A methionine sits at the heart of the target site, its flexible, nonpolar side chain followed in sequence by a threonine and an arginine. The target is a glycoside hydrolase family protein from an unclassified Pseudomonas, or possibly one domain of it.

Target sequence: MNRTRLSKQLGVDEGRKRRIYRDTVGKWTVGVGRNIEDRGLRDDEIDLMLSNDIDEALGTARALLPNFDKLDEVRQEVVVNMAFNLGMTRLGGFRKFLAALNAFNYARAADEMESSMWFKQVGDRARRLVYAMREGKFQ

The binder is an 85-residue minibinder with an N-terminal loop and three helices.

Starting design: DDFDIDDIDPGDLESLLRLLEQNREYIIEYFARMSEEQKEEAVEADVDKFREFLREMPGLSEEEREEFERRHREFLEEVVEESRR

Structure prediction before any mutation:
């Protein structure tokens, strides 16, 4: 069986859609004829989506923090988690936090996180991330 | 010049758009490392997150939200174009 040729033909026969649509029987469908309403996603498909979304958040963190690659693993994960949550524009507005973190001043970075409106809005997630920023380890 | 998104009056979105300008160089660099498909996807992701942020701000009319969403997208598209040079 020629997988490449078959994949191309299925894209033609089923369509290839980046956004959801209703199929001929009214089911939410996406991709190459995937009835997402009833079939959903497999774990390996979810993992691929998450991997791509993490790569995007990582790109955001690197763009906003020149010294990102010099941070320890824990602080890298904290800022990537924030990028995943906030997006580039909102995280980019945390100038005092980013300046402190880029200077490796973790106590000050944690203080800026804790004093933010984001901290008040997100609750427990933000408390765990402040702890990790301040202490260099997860609870 | 020491403005921060948390220091801005939530009802003063002109100040938020000024923060975008302050980050312009970083945002250009962010896009410059991407493929064209990645740039399109990143624009949509950031637009989505900014829309969520605007919904959380008190005191905005629907027309005001739509206007700031439009200006935000225009800024990102402008920066993406600059990243190609």
């Amino acid at each position: 069986m020629n997988r490449t040729r078959l994949s191309k033909q299925l894209g033609v026969d089923e369509g290839r859609k980046r956004r959801i649509y209703r199929d001929t029987v009214g089911k939410w469908t996406v991709g190459v004829g995937r009835n997402i309403e009833d079939r959903g996603l497999r774990d390996d498909e979810i993992d691929l989506m998450l991997s791509n979304d993490i790569d995007e958040a990582l790109g955001t963190a690197r763009a906003l923090l020149p010294n990102f690659d010099k941070l320890d693993e824990v602080r890298q994960e904290v800022v990537v988690n924030m990028a995943f949550n906030l997006g580039m524009t909102r995280l980019g507005g945390f100038r005092k936090f980013l300046a402190a973190l880029n200077a490796f001043n973790y106590a000050r970075a944690a203080d800026e996180m804790e004093s933010s409106m984001w901290f008040k809005q997100v609750g427990d997630r933000a408390r765990r991330l402040v702890y990790a920023m301040r202490e260099g380890k997860f609870q | 010049d020491d403005f921060d998104i948390d220091d801005i009056d939530p009802g003063d979105l002109e100040s938020l758009l000024r923060l975008l300008e302050q980050n312009r160089e970083y945002i250009i660099e962010y896009f410059a490392r991407m493929s064209e498909e990645q740039k399109e996807e990143a624009v949509e992701a950031d637009v989505d997150k900014f829309r969520e942020f605007l919904r959380e701000m008190p005191g905005l009319s629907e027309e005001e939200r739509e206007e700031f969403e439009r200006r935000h997208r225009e800024f990102l598209e402008e920066v993406v174009e600059e990243s190609r040079r």

At the start, binder helix 1 covers that methionine, target Met88, while helices 2 and 3 meet target Thr89. All structures and binding changes described here are computational predictions, not experimental observations. Each mutant is built from, and compared with, the working design, meaning the best one so far.

## Mutant 1

Ala42Pro+Lys49Met+Glu56Asp is predicted to weaken binding. Binder Met49 still lies against target Leu86 and Gly87 but cannot make lysine's hydrogen bond to the Asn85 backbone. Shortening binder Glu56 removes its salt bridge to target Arg90, and proline may strain helix 2. Any of these could contribute, and the starting design stays.

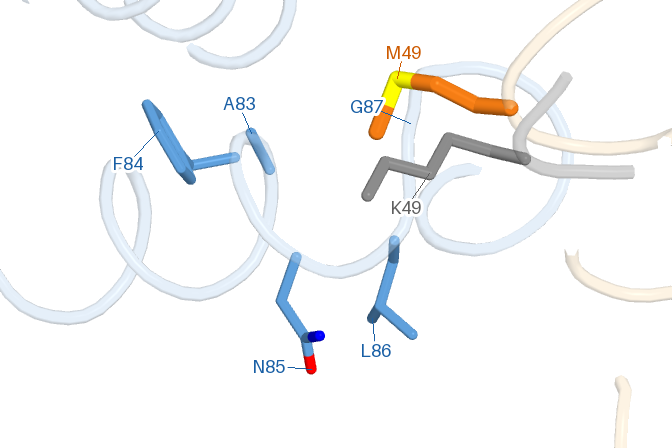
Lys49Met beside target Asn85, Leu86 and Gly87, with the old side chain gray, the new one orange and target residues blue. Throughout, dashed lines are the polar contacts of just the one model drawn; a bond that most other predictions lack is treated as absent in the text.

## Mutant 2

Ile27Tyr+Phe53Val+Leu76Pro is predicted to be severely damaging. Beforehand, binder Ile27 rests against target Met88 and binder Phe53 against target Arg90. The mutant cannot be placed reliably, so its contacts are unknown. Crowding at Met88, less cover for Arg90 and a proline disrupting helix 3 are all plausible causes.

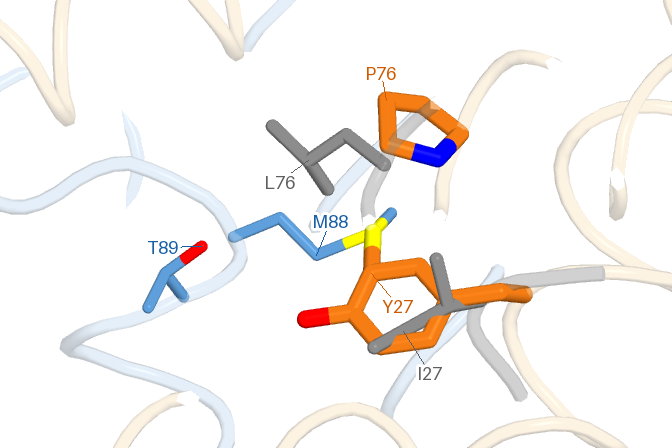
Ile27Tyr and Leu76Pro with target Met88 and Thr89.

## Mutant 3

Asp7Tyr+Asp46His is predicted to be deleterious. Binder Asp7 has no lasting target contact, whereas Asp46 hydrogen-bonds to the backbone of target Met88 and Thr89 and to the threonine side chain. The mutant's binding position is uncertain, but losing that carboxylate is the likelier cause.

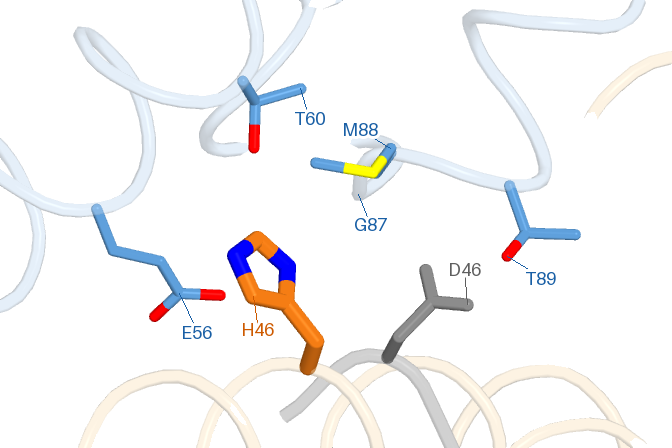
Asp46His near target Gly87, Met88 and Thr89.

## Mutant 4

Phe31Tyr is predicted to strengthen binding. With the added hydroxyl, the ring no longer contacts target Met88 consistently. Elsewhere, target Arg95 gains a salt bridge to binder Asp2 and a hydrogen bond to binder Asn23. The local contacts do not explain the benefit, which may be indirect. This mutant becomes the working design.

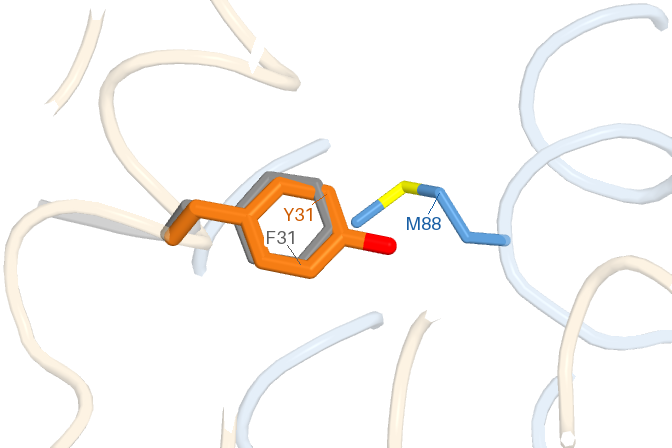
Phe31Tyr beside target Met88.

## Mutant 5

With Asp4Asn+Tyr26Glu+Asp46Ala, the modelled interface deteriorates sharply. In the working design, binder Asp4 hydrogen-bonds to the backbone of target Arg95 and Lys96, and binder Tyr26 leans on target Ala63. No dependable arrangement emerges for the mutant. Alanine cannot supply the hydrogen bonds of binder Asp46, although the other replacements may share the blame.

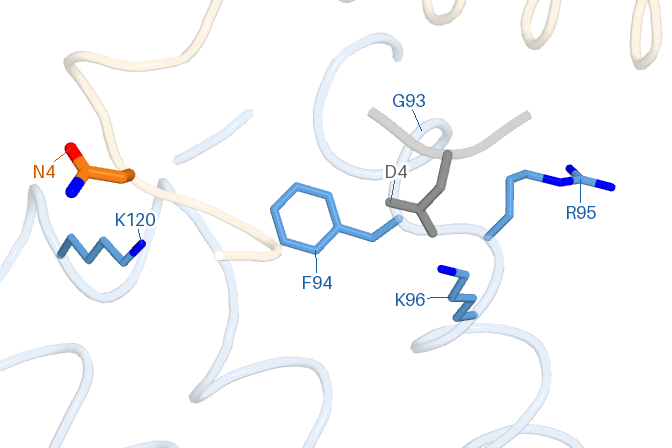
Asp4Asn, laid onto the earlier design's pose, near target Phe94, Arg95 and Lys96.

## Mutant 6

Asp6Pro+Asn23His+Glu56Gln is predicted to weaken binding greatly. Binder position 6 loses its hydrogen bond to the backbone of target Met117, and neighboring Asp4 and Ile5 lose their bonds to the target backbone too, suggesting that proline reshapes the loop. Binder His23 keeps a bond to target Arg95 but gives up Gly92. Binder position 56 is marginal before and after.

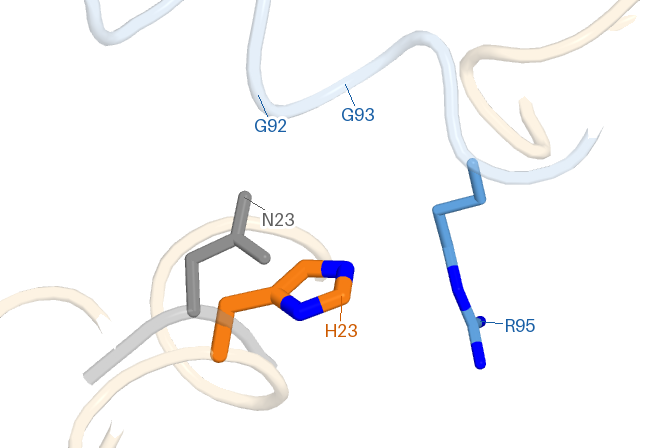
Asn23His with target Gly92, Gly93 and Arg95.

## Mutant 7

Phe3Met+Tyr30Phe is predicted to be damaging. Either side chain at binder position 3 only grazes target Gly93 and Arg95. Binder Phe30 covers target Gly59, Thr60, Ala63 and Met88, just as tyrosine does. The contacts leave this loss unexplained.

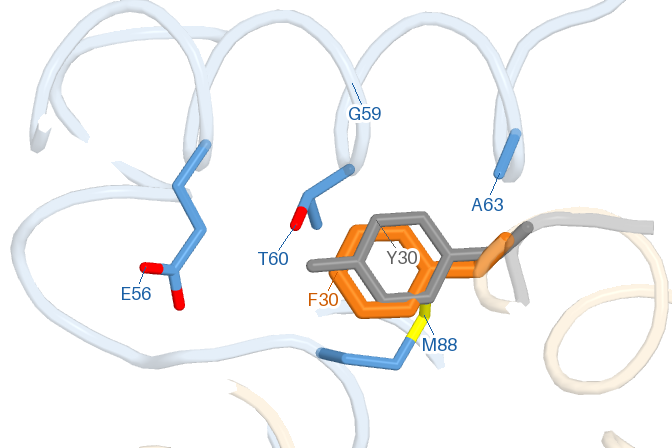
Tyr30Phe against target Gly59, Thr60, Ala63 and Met88.

## Mutant 8

Glu37Arg+Phe50Tyr is predicted to be strongly deleterious. Reversing the charge at binder position 37 removes a salt bridge to target Arg18, and binder Glu41 loses its bridge to the same arginine. Binder Tyr50 keeps phenylalanine's contacts with target Thr89 and Arg90, but binder Asp46 no longer fits closely against Thr89. Both charge repulsion and crowding by the new hydroxyl are possible.

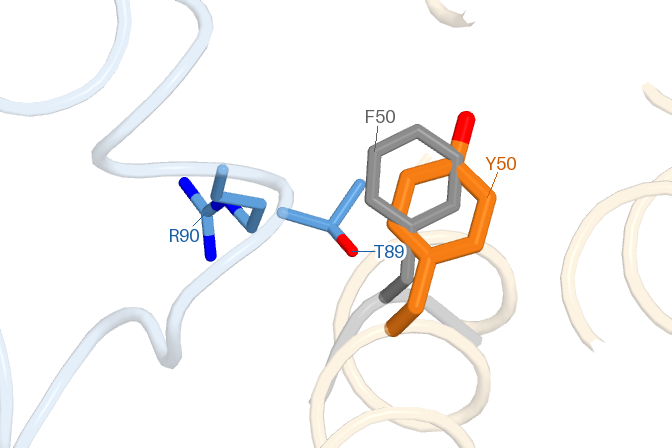
Phe50Tyr beside target Thr89 and Arg90.

## Mutant 9

For Tyr30Arg+Asp46Glu+Phe50Leu, the prediction is much weaker binding. The complex is too uncertain to assign new contacts. Arginine would bring charge to the largely nonpolar patch around target Ala63 and Met88, and leucine offers target Thr89 and Arg90 less surface. Glutamate preserves the charge of binder Asp46 but may be too long for the same hydrogen bonds.

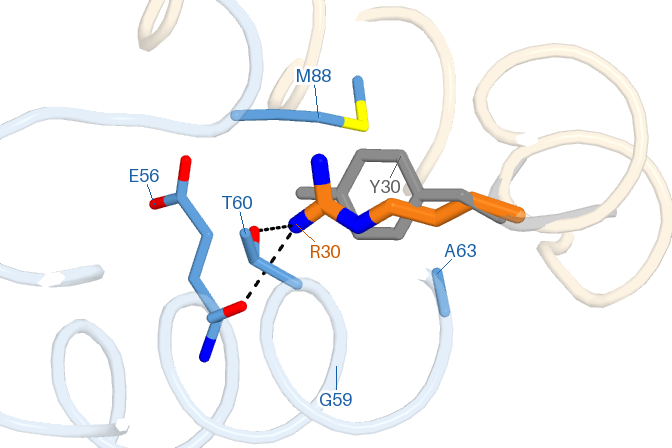
Tyr30Arg with target Gly59, Thr60, Ala63 and Met88.

## Mutant 10

Glu14Asp+Glu41His is predicted to be advantageous. Binder position 41 trades a salt bridge with target Arg18 for a hydrogen bond to target Glu56. Histidine can donate such a bond, so it may suit this acidic neighbor better. Binder position 14 remains off the interface, while binder Gln22 newly engages target Arg95. Their separate effects are unknown, and both replacements join the working design.

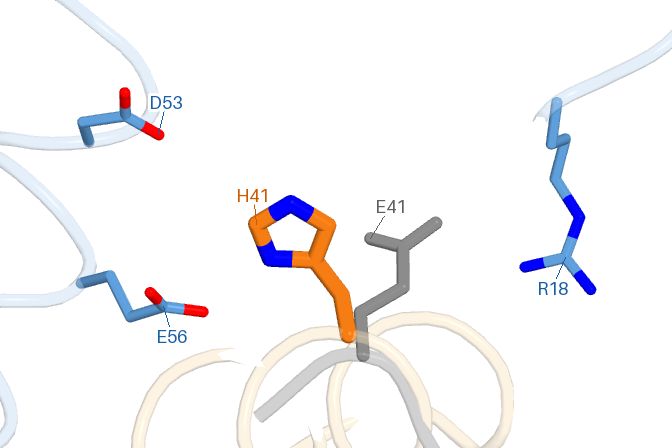
Glu41His among target Arg18, Asp53 and Glu56.

## Mutant 11

With Tyr26Pro+Tyr30Met+Ala45Ser, the modelled interface improves. Binder Ser45 hydrogen-bonds to target Glu56, which alanine scarcely reaches. At binder position 26, contact shifts from target Leu64 to Ala63, and binder Asn23 now meets Leu64. Binder Met30 retains target Gly59, Ala63 and Met88 but not Thr60. The new bond or a better fit of helix 1 could account for the gain, and all three replacements are carried forward.

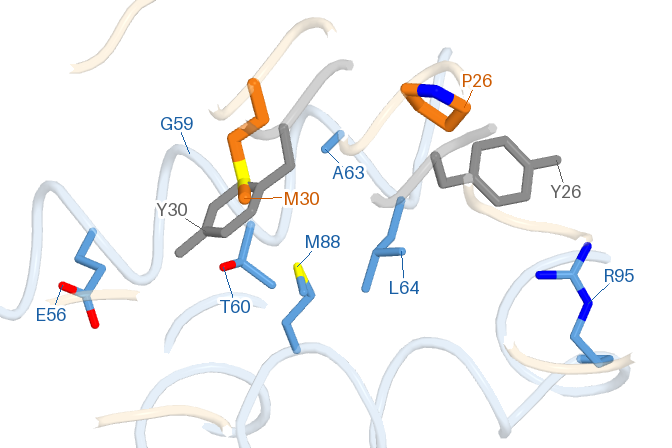
Tyr30Met and Tyr26Pro near target Gly59, Ala63, Leu64 and Met88.

## Mutant 12

Ile27Phe is predicted to be highly damaging. The ring keeps contact with target Met88 and also reaches Leu64. However, binder Asn23 loses its contact with Leu64, and binder Gln22 lets go of target Arg95. The extra bulk probably displaces helix 1, a reading consistent with the tyrosine in mutant 2. A side chain can touch more of the target and still fit worse.

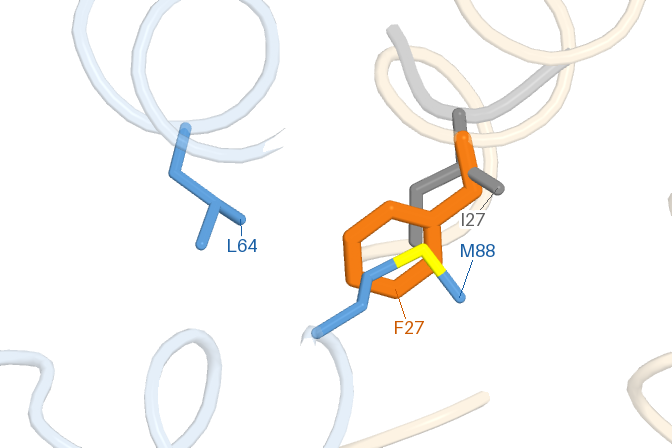
Ile27Phe with target Leu64 and Met88.

## Mutant 13

Phe3Trp is predicted to weaken binding. Binder Trp3 lies against target Arg95 and bonds to it through its own backbone, where phenylalanine makes only a glancing contact. Meanwhile, binder Gln22 loses Arg95, and binder Asp6 exchanges its bond to target Met117 for contacts with Arg90, Phe94 and Trp118. The rearrangement apparently costs more than it returns.

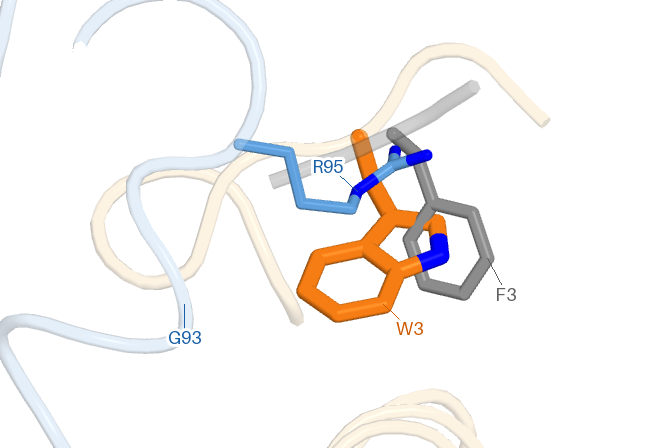
Phe3Trp beside target Gly93 and Arg95.

## Mutant 14

His41Glu+Asp46Phe is predicted to be severely deleterious. No trustworthy placement is found. Binder position 41 gives up its hydrogen-bond donor for target Glu56, but earlier designs form a defined complex with glutamate there. Suspicion therefore falls mainly on binder Phe46, which is bulky and cannot reproduce aspartate's bonds to target Met88 and Thr89.

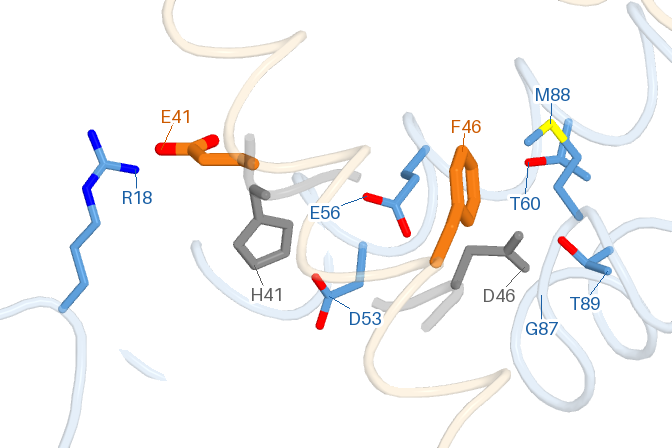
Asp46Phe and His41Glu with target Arg18, Glu56, Met88 and Thr89.

## Mutant 15

With Phe53Leu, the modelled interface deteriorates. The binder's phenylalanine spans target Arg90 and Met117, whereas leucine reaches only Arg90. Binder Asp4 also loses its hold on target Arg95 and Lys96. A broad ring seems useful here, which also fits the valine in mutant 2.

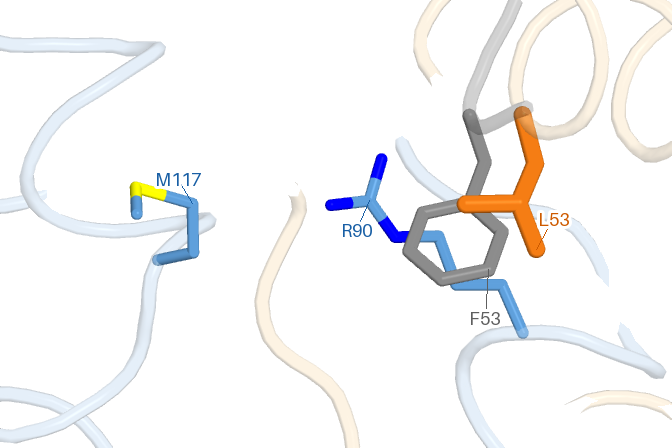
Phe53Leu near target Arg90 and Met117.

## Mutant 16

Asn23Tyr+His41Arg is predicted to be damaging. Binder Tyr23 touches target Leu64 and Gly92 but lacks asparagine's hydrogen bonds to the Gly92 backbone and Arg95. Despite its complementary charge, binder Arg41 only brushes target Glu56. The lost hydrogen bonds are a likely cause, and the working design stands.

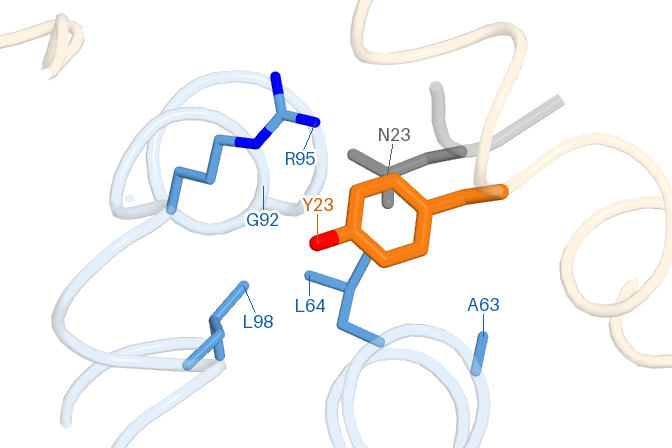
Asn23Tyr among target Leu64, Gly92 and Arg95.

## What the target wants

The best design is mutant 11, which carries Glu14Asp+Tyr26Pro+Tyr30Met+Phe31Tyr+Glu41His+Ala45Ser relative to the start. It is predicted to bind far better than the starting design, and its interface is modelled with confidence.

Final design: DDFDIDDIDPGDLDSLLRLLEQNREPIIEMYARMSEEQKEHAVESDVDKFREFLREMPGLSEEEREEFERRHREFLEEVVEESRR

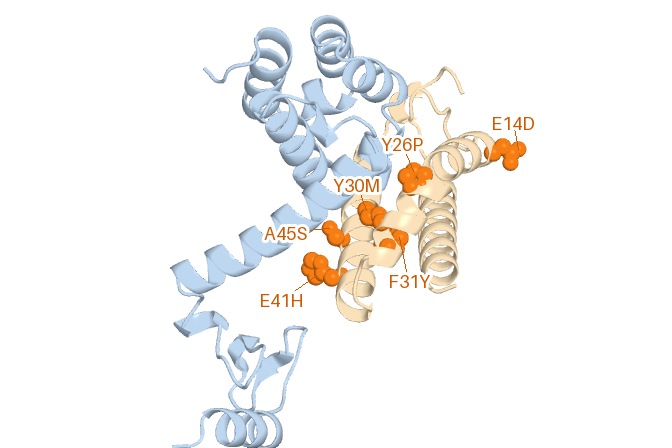
The final complex, with the target pale blue, the binder pale orange and side chains that differ from the start as orange spheres.

At the center, the predictions favor a short carboxylate at binder position 46, accepting hydrogen bonds from target Met88 and Thr89. Every mutant lacking this aspartate fares worse, although none changes it alone. Around it, binder Lys49 bonds to the target Asn85 backbone, and binder Phe50 and His72 meet target Thr89.

For nonpolar contact, the predictions favor a compact Ile27 on the binder against target Met88, joined in the final model by Met30 and Tyr31, and an aromatic binder Phe53 across target Arg90 and Met117. At the edges, they favor hydrogen-bonding side chains: binder His41 and Ser45 facing target Glu56, binder Gln22 and Asn23 facing target Arg95, and binder Asp4 and Asp6 holding the loop to the target backbone.

The single replacements argue against a larger ring at binder position 3, an aromatic at 27 and a smaller side chain at 53. Less directly, the combined ones discourage replacing binder Asp46 or Asn23, putting proline at position 6, and turning positive charge toward target Arg18.